User: The target is a Roadblock/LAMTOR2 domain-containing protein from Nitrososphaera: MFSALQHSWCGGHKNMSSEFCKLVLDLDPGIRFAGIVETNGTIVAAEYRKDIVPLLDRSTLEISILQSVIRFATREILESELGKALYSITTYEKVKRATIPIHGDEQRLLLVSFDTTARPGPIIRKKIMPLIEERLS

The starting minibinder is: MTKEEEAEEGAKIIKEKLKDNPEKKELLKSNFIRLMTLMEEEAKKQGKTFDFKGEMSDDDVVMFAALAIYFNND

Predicted structure:
């Protein structure tokens, strides 16, 4: 859970990032969580859908976030060979998760989780990526 | 090709790519060290042992990055 961390890291200019996460949640009812993190794992913003009881405790969530950051960084190593990584999806029995790069002055990642009944690929390509381009590019 | 052979070939590629980007190498090292520290703390809470020395060589970083790619962990 990010509640205490949001309070400690949130500056005045971070309202845009928290609002963006709320917009992501509104794109599709199957979206459970949206968070923005920096490439060093610092949490910029995080929002849960109101009905969600988080599946991971705080320490496990921090580990999971850092793993996602590391995996993105290793994919960037291969960018000259494979082109830019557009997103990744991991499907678990209880949740589906996605990592989506946000390009800008500061490189960041959008972390999204979905109900198991959601189809993340279409949601990402048709709803999330267009929102990123509209609001953050 | 065995998983070991794939990881070794991946590590070679990653090592070459990181030579040209030391900032990415250092960020990745810092993140791996932080990850291993967090995993050690979590293991201790569960009564398990996980011996991490708090340091990683450049070769360690390359090997762990290759494993992260091939094991598809998230």
């Amino acid at each position: 859970m990010f509640s205490a961390l949001q309070h400690s890291w949130c500056g005045g200019h971070k309202n845009m990032s928290s609002e963006f996460c709320k917009l992501v949640l509104d794109l599709d009812p199957g979206i459970r969580f949206a968070g923005i993190v920096e490439t060093n794992g610092t949490i910029v913003a995080a929002e849960y859908r109101k009905d969600i009881v988080p599946l991971l405790d705080r320490s496990t969530l921090e580990i999971s976030i850092l793993q996602s950051v590391i995996r993105f960084a290793t994919r960037e190593i291969l960018e000259s060979e494979l082109g830019k990584a557009l997103y990744s999806i991991t499907t678990y029995e209880k949740v589906k998760r996605a990592t989506i790069p946000i390009h800008g002055d500061e490189q960041r990642l959008l972390l999204v989780s979905f109900d198991t009944t959601a189809r993340p690929g279409p949601i990402i390509r048709k709803k999330i990526m267009p929102l990123i381009e509209e609001r953050l590019s | 090709m065995t998983k070991e052979e794939e990881a070794e070939e991946g590590a070679k590629i990653i090592k070459e790519k990181l030579k040209d980007n030391p900032e990415k190498k250092e960020l990745l090292k810092s993140n791996f060290i932080r990850l291993m520290t967090l995993m050690e703390e979590e293991a201790k809470k569960q009564g398990k042992t996980f011996d991490f020395k708090g340091e990683m060589s450049d070769d360690d970083v390359v090997m762990f990055a290759a494993l992260a790619i091939y094991f598809n962990n998230d």

Where do they meet?

Reply: Mainly along a helical stretch of the target, where Ile63, Leu66, Ile70 and Ile77 offer hydrophobic surface among polar and charged residues. The binder lays its second helix there, flanked by its first and third. All structures and outcomes here are computed, with no experimental measurement behind them.

User: What is the effect of the binder swaps Glu41Lys and Phe64Leu?

Reply: Neutral, as predicted. Neither position, in the second and third helices respectively, touches the target steadily before or after, so the starting design stays.

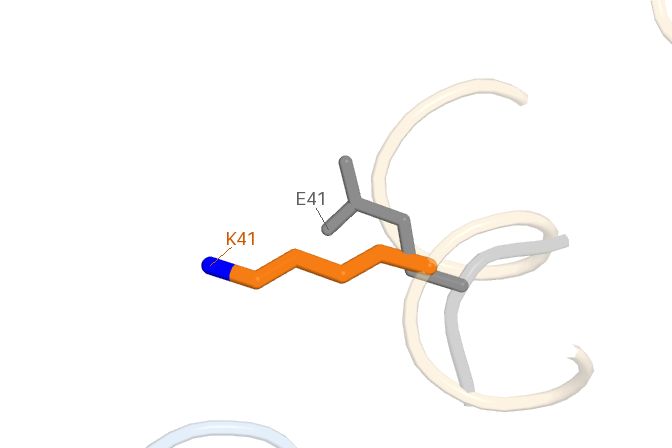
Glu41Lys, with no target residue near enough to draw; close-ups show old side chains in gray, new ones in orange and target residues in blue. Dashes in these pictures mark polar contacts in a single prediction; a bond that most other predictions lack is treated as absent in the text.

User: Suppose I introduce Lys17Val and Phe32Tyr. What happens to binding?

Reply: Predicted binding stays put. In the first helix, Val17 keeps contact with target Ile77 but gives up lysine's hydrogen bond to Ser80 and salt bridge to Glu81, which seem dispensable. Tyr32, in the second helix, rests on target Ile70 as phenylalanine does. Neither swap is kept.

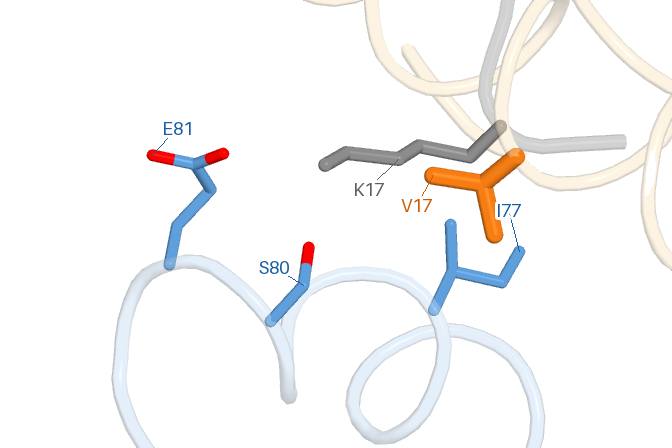
Lys17Val beside target Ile77, Ser80 and Glu81.

User: What happens when the binder carries Asn73Asp and Asp74Gln?

Reply: Binding probably stays level. At the binder's tail, position 73 loses a faint contact with target Arg71, while Gln74 only grazes target Arg71, Arg75, Ile89 and Thr90. The starting design remains the reference.

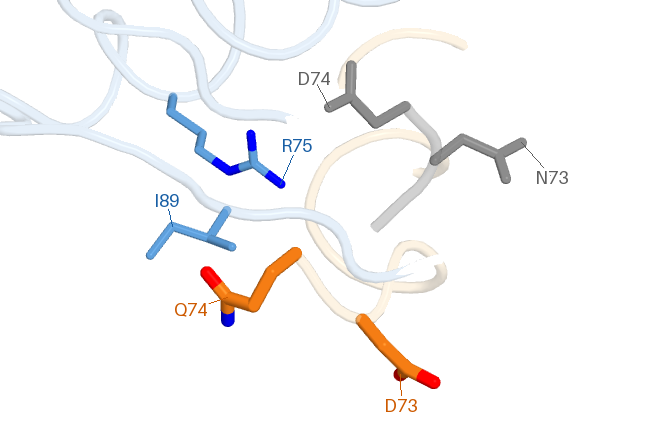
Asn73Asp and Asp74Gln near target Arg75 and Ile89, with the old binder laid onto the new pose.

User: Would you expect Lys17Val with Leu35His to destabilise the complex?

Reply: Yes, it is likely destabilised, and the pair is dropped. Binder Leu35 sits in the second helix against target Ile63, Leu66, Gln67 and Ile70. The variant has no reliable pose to inspect. Since Val17 is tolerated earlier, suspicion falls on histidine, whose polar ring may fit this greasy patch poorly.

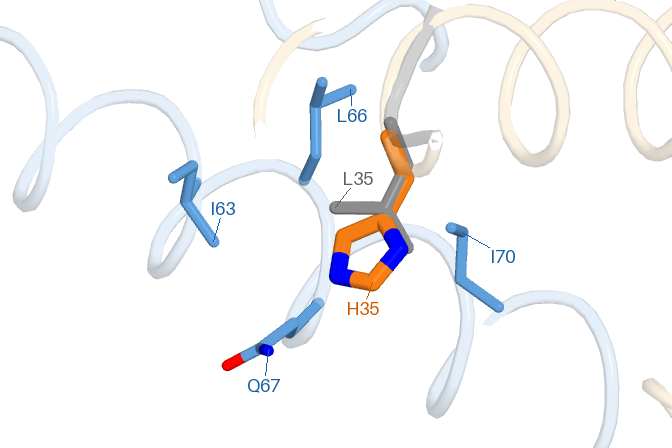
Leu35His among target Ile63, Leu66, Gln67 and Ile70.

User: True or false: Ile13Leu with Ile14Phe strengthens binding.

Reply: False; predicted binding is essentially unchanged. In the first helix, Leu13 still only brushes target Leu78, now with Glu81, and Phe14 takes over isoleucine's contact with target Ile77. A new salt bridge from binder Asp74 to target Arg75 brings no evident gain, and neither swap stays.

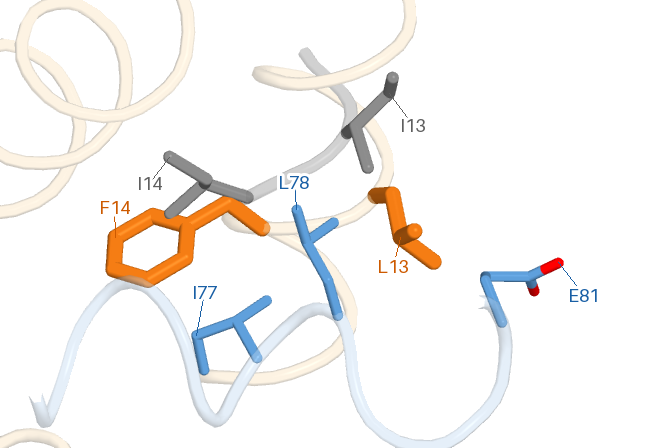
Ile13Leu and Ile14Phe near target Ile77, Leu78 and Glu81.

User: What is the effect of Lys24Met and Leu27Ala?

Reply: Neutral in the prediction. Early in the second helix, Met24 settles against target Ile77, whereas lysine just skims Glu76. Ala27 loses leucine's contacts with the target's loop residues Thr39 and Asn40. Gain and loss may cancel, or both may be small. The starting design stands.

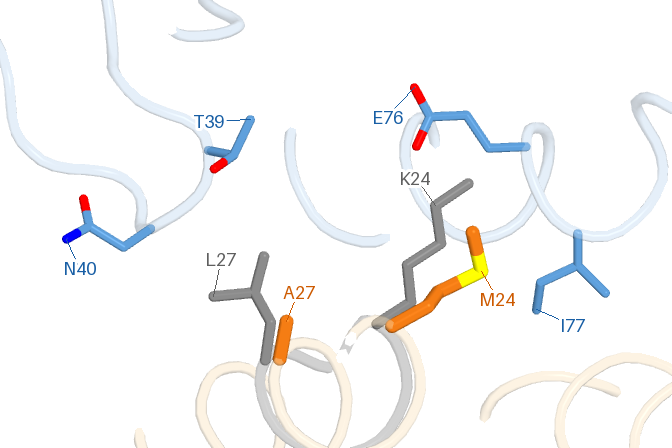
Lys24Met and Leu27Ala with target Thr39, Asn40, Glu76 and Ile77.

User: Say I introduce Leu38Trp and Asn73Lys. What does binding do?

Reply: Predicted binding decreases, so both are discarded. Leu38, in the second helix, lies against target Glu62 and Ile63, and binder Asn73 is at the fringe of target Arg71. No trustworthy pose emerges. Tryptophan may be too bulky, or lysine may be repelled by the arginine; this variant cannot separate the two.

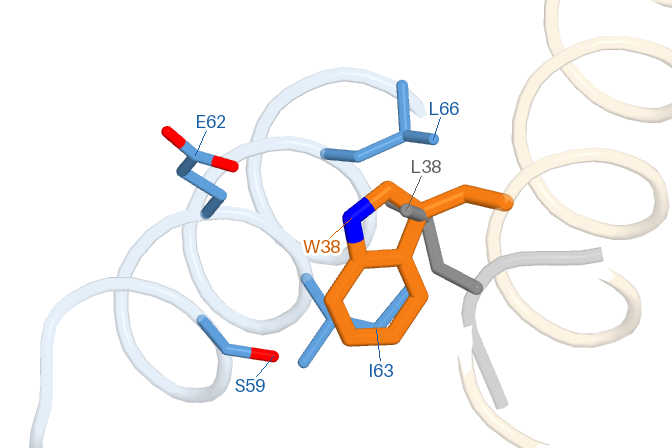
Leu38Trp beside target Ser59, Glu62, Ile63 and Leu66.

User: And when the binder carries Leu27Thr and Leu35Arg?

Reply: Binding probably stays level, and neither is adopted. Thr27 keeps only a light touch on target Thr39. Arg35 loses target Ile63 but holds Leu66, Gln67 and Ile70, perhaps because its flexible hydrocarbon stem can stand in for leucine in a way histidine's ring cannot. Binder Arg34 also gains a salt bridge to target Glu62.

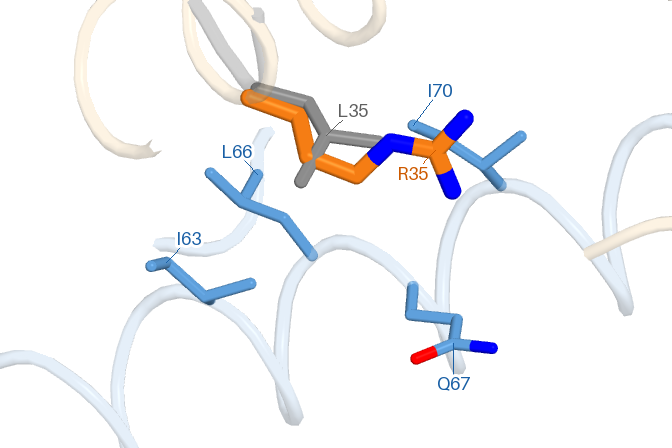
Leu35Arg among target Ile63, Leu66, Gln67 and Ile70.

User: Would Lys17Val with Ile69Phe destabilise the complex?

Reply: No, its stability likely stays the same. Val17 again keeps only target Ile77. In the third helix, Phe69 extends isoleucine's contact with target Thr74 to Arg75 and Leu78, but the pair offers no net advantage and is set aside.

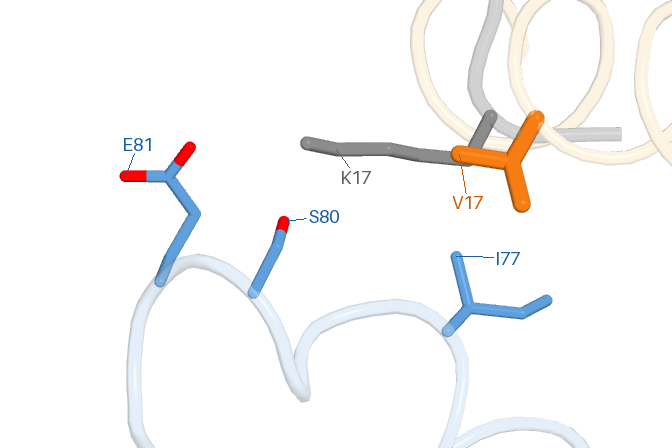
Lys17Val next to target Ile77, Ser80 and Glu81.

User: True or false: Leu27Gly with Asn73Asp strengthens binding.

Reply: False; computed binding hardly moves. Gly27 abandons the target loop, again suggesting that leucine is optional there. Binder Asp73 now forms a salt bridge with target Arg75, and binder Lys24 with target Glu76, though such peripheral pairs may add little. The starting design remains the best design so far.

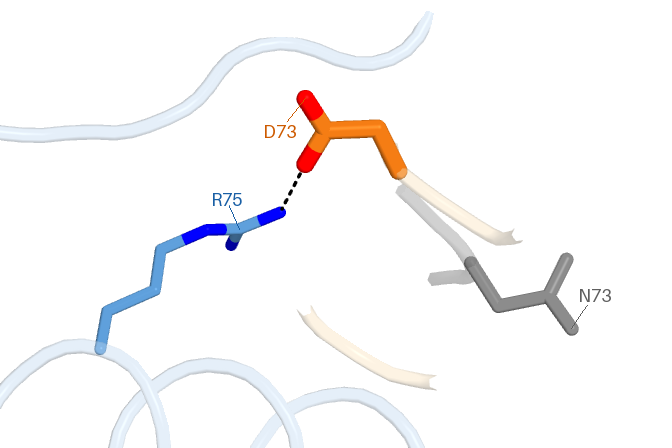
Asn73Asp near target Arg75, with the old binder laid onto the new pose.

User: What is the effect of Arg34His and Met39Val?

Reply: Neutral, by prediction. Both lie in the second helix. His34 stays against target Leu66 but loses arginine's hydrogen bond to the backbone of target Asn40, which appears inessential. The smaller Val39 still reaches target Ile63. Neither carries forward.

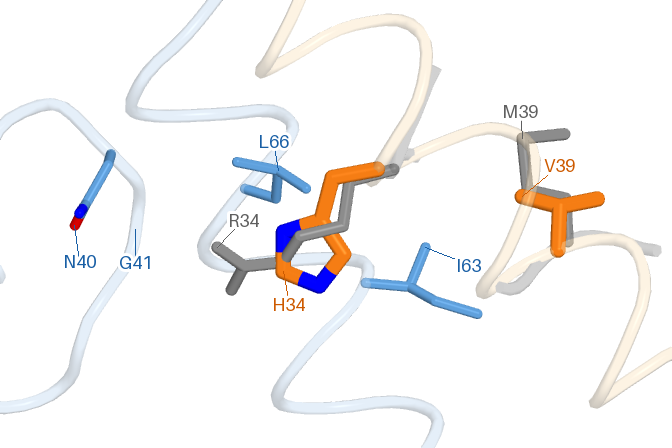
Arg34His and Met39Val with target Asn40, Gly41, Ile63 and Leu66.

User: If I introduce Arg34Tyr and Asp74His, what happens?

Reply: Binding is predicted to decrease, with no dependable pose, and the pair is dropped. Since His34 manages without the bond to target Asn40, losing it is an insufficient explanation. Tyrosine may crowd the space by target Leu66, though a role for His74, replacing a tail residue without steady contacts, cannot be excluded.

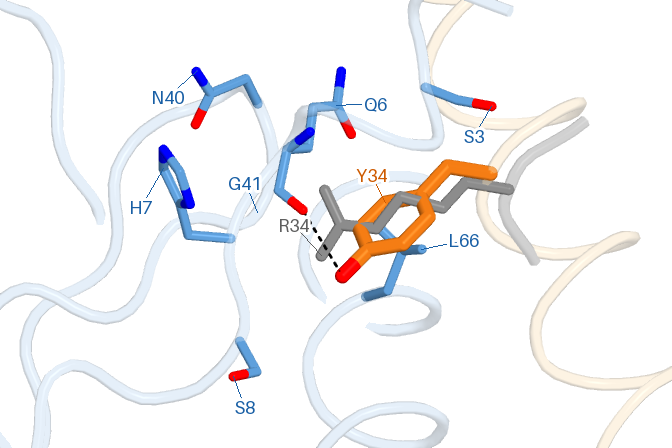
Arg34Tyr with nearby target residues including Asn40, Gly41 and Leu66.

User: What happens when the binder carries Leu28Phe and Arg34Gln?

Reply: Binding probably deteriorates, so neither is kept. Leu28, in the second helix, rests on target Thr74, where a rigid ring might not fit. Alternatively, glutamine may cover target Leu66 less well than arginine or histidine. The pose is too uncertain to tell.

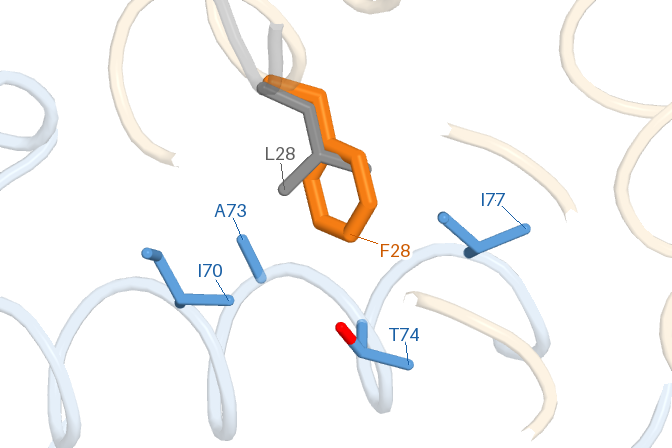
Leu28Phe beside target Ile70, Ala73, Thr74 and Ile77.

User: Would you expect Phe32Trp with Ala68Trp to destabilise the complex?

Reply: No, it is likely stabilised, and this becomes the best design so far. Trp32 keeps phenylalanine's contact with target Ile70. In the third helix, Trp68 reaches target Ile70 and Arg71, where alanine makes no steady contact. Binder Leu28 gains target Ala73, while binder Leu27 loses target Asn40. Covering more of Ile70 plausibly helps, but neither swap can be credited alone.

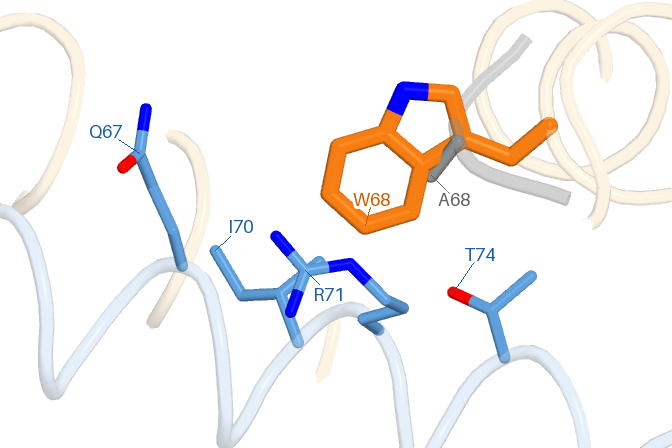
Ala68Trp with target Gln67, Ile70, Arg71 and Thr74.

User: True or false: adding Ile14Tyr and Asn72Asp to that design strengthens binding.

Reply: False; predicted binding gets weaker. Tyr14 extends from target Ile77 to Thr74 and Leu78 and hydrogen-bonds to the Thr74 backbone. In the third helix, Asp72 forms salt bridges with target Arg71 and Arg75, where asparagine has no steady partner. These added contacts do not explain the loss, although stripping water from polar groups has a cost. Both swaps are dropped.

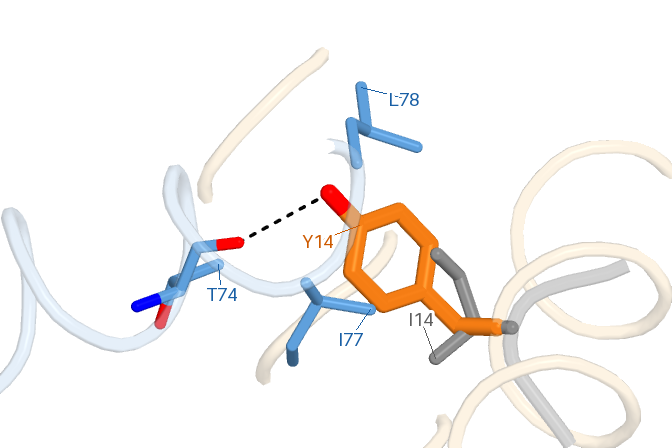
Ile14Tyr beside target Thr74, Ile77 and Leu78.

User: What is the effect of Met56Leu and Trp68Gln on the best design so far?

Reply: Strongly positive in the prediction, and both are kept. Leu56, in a loop, only grazes target Gln67 and Arg71, where methionine has no steady contact. Gln68 gives up tryptophan's hold on target Ile70 and Arg71. The pose shifts, however: binder Ile13 and Ile14 now lie against target Leu78, Ile14 leaves target Ile77, and binder Arg34 loses its bond to target Asn40. The gain seems to come from this reseating, and which swap drives it is unresolved.

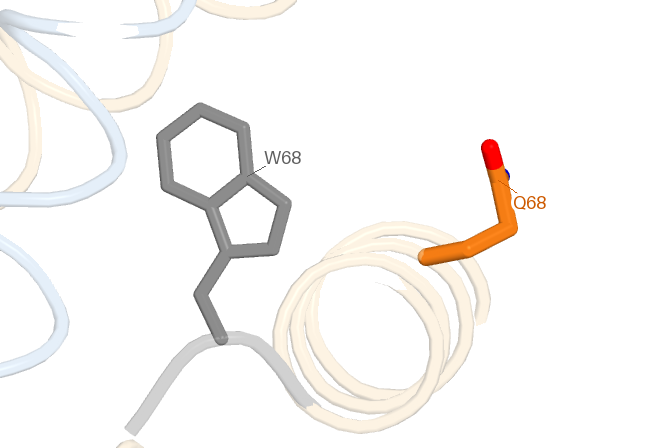
Trp68Gln, with the old binder laid onto the new pose and no target residue near enough to draw.

User: Which design is best overall?

Reply: That last variant, which has a confidently modelled interface and is predicted to bind far better than the start. It carries Phe32Trp, Met56Leu and Ala68Gln: MTKEEEAEEGAKIIKEKLKDNPEKKELLKSNWIRLMTLMEEEAKKQGKTFDFKGELSDDDVVMFAALQIYFNND

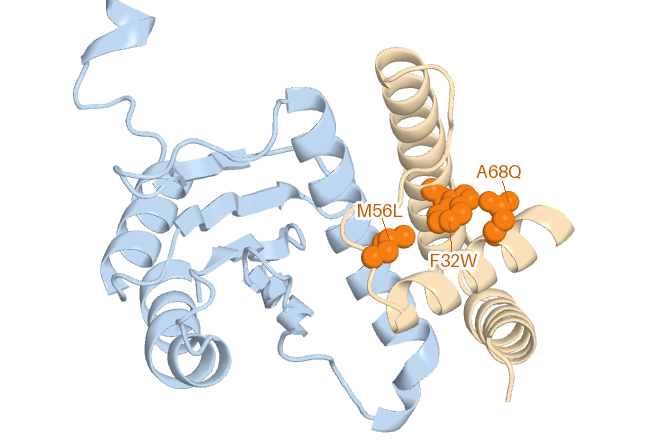
The final complex, with the target in pale blue, the binder in pale orange and side chains that differ from the start as orange spheres.

User: So what does this target want from a binder?

Reply: The predictions favor hydrophobic cover along its helical stretch. Binder Leu35, Leu38, Met39 and Phe52 gather around target Ile63, with Leu35 also reaching Leu66 and Ile70. Aromatic Trp32 and Phe64 meet target Ile70, binder Met63 and Leu67 cover target Thr74, and binder Ile13, Ile14 and Leu18 cover target Ile77 and Leu78.

Polar partners complete the final model. Binder Asn31 and Glu42 hydrogen-bond to target Thr39 and Ser59, respectively. Binder Arg34 pairs with target Glu62, Lys45 with Asp57, Glu55 with Arg97, and Asp60 with Arg71 and Arg75. Binder positions 17 and 27 appear forgiving.

The predictions argue against histidine at binder position 35. Since the swaps come in pairs, they only suggest caution with tryptophan at 38, phenylalanine at 28, tyrosine or glutamine at 34, and Tyr14 together with Asp72. Extra salt bridges at the binder's tail bring no clear predicted gain, and how the whole binder seats seems to matter more than any one added contact.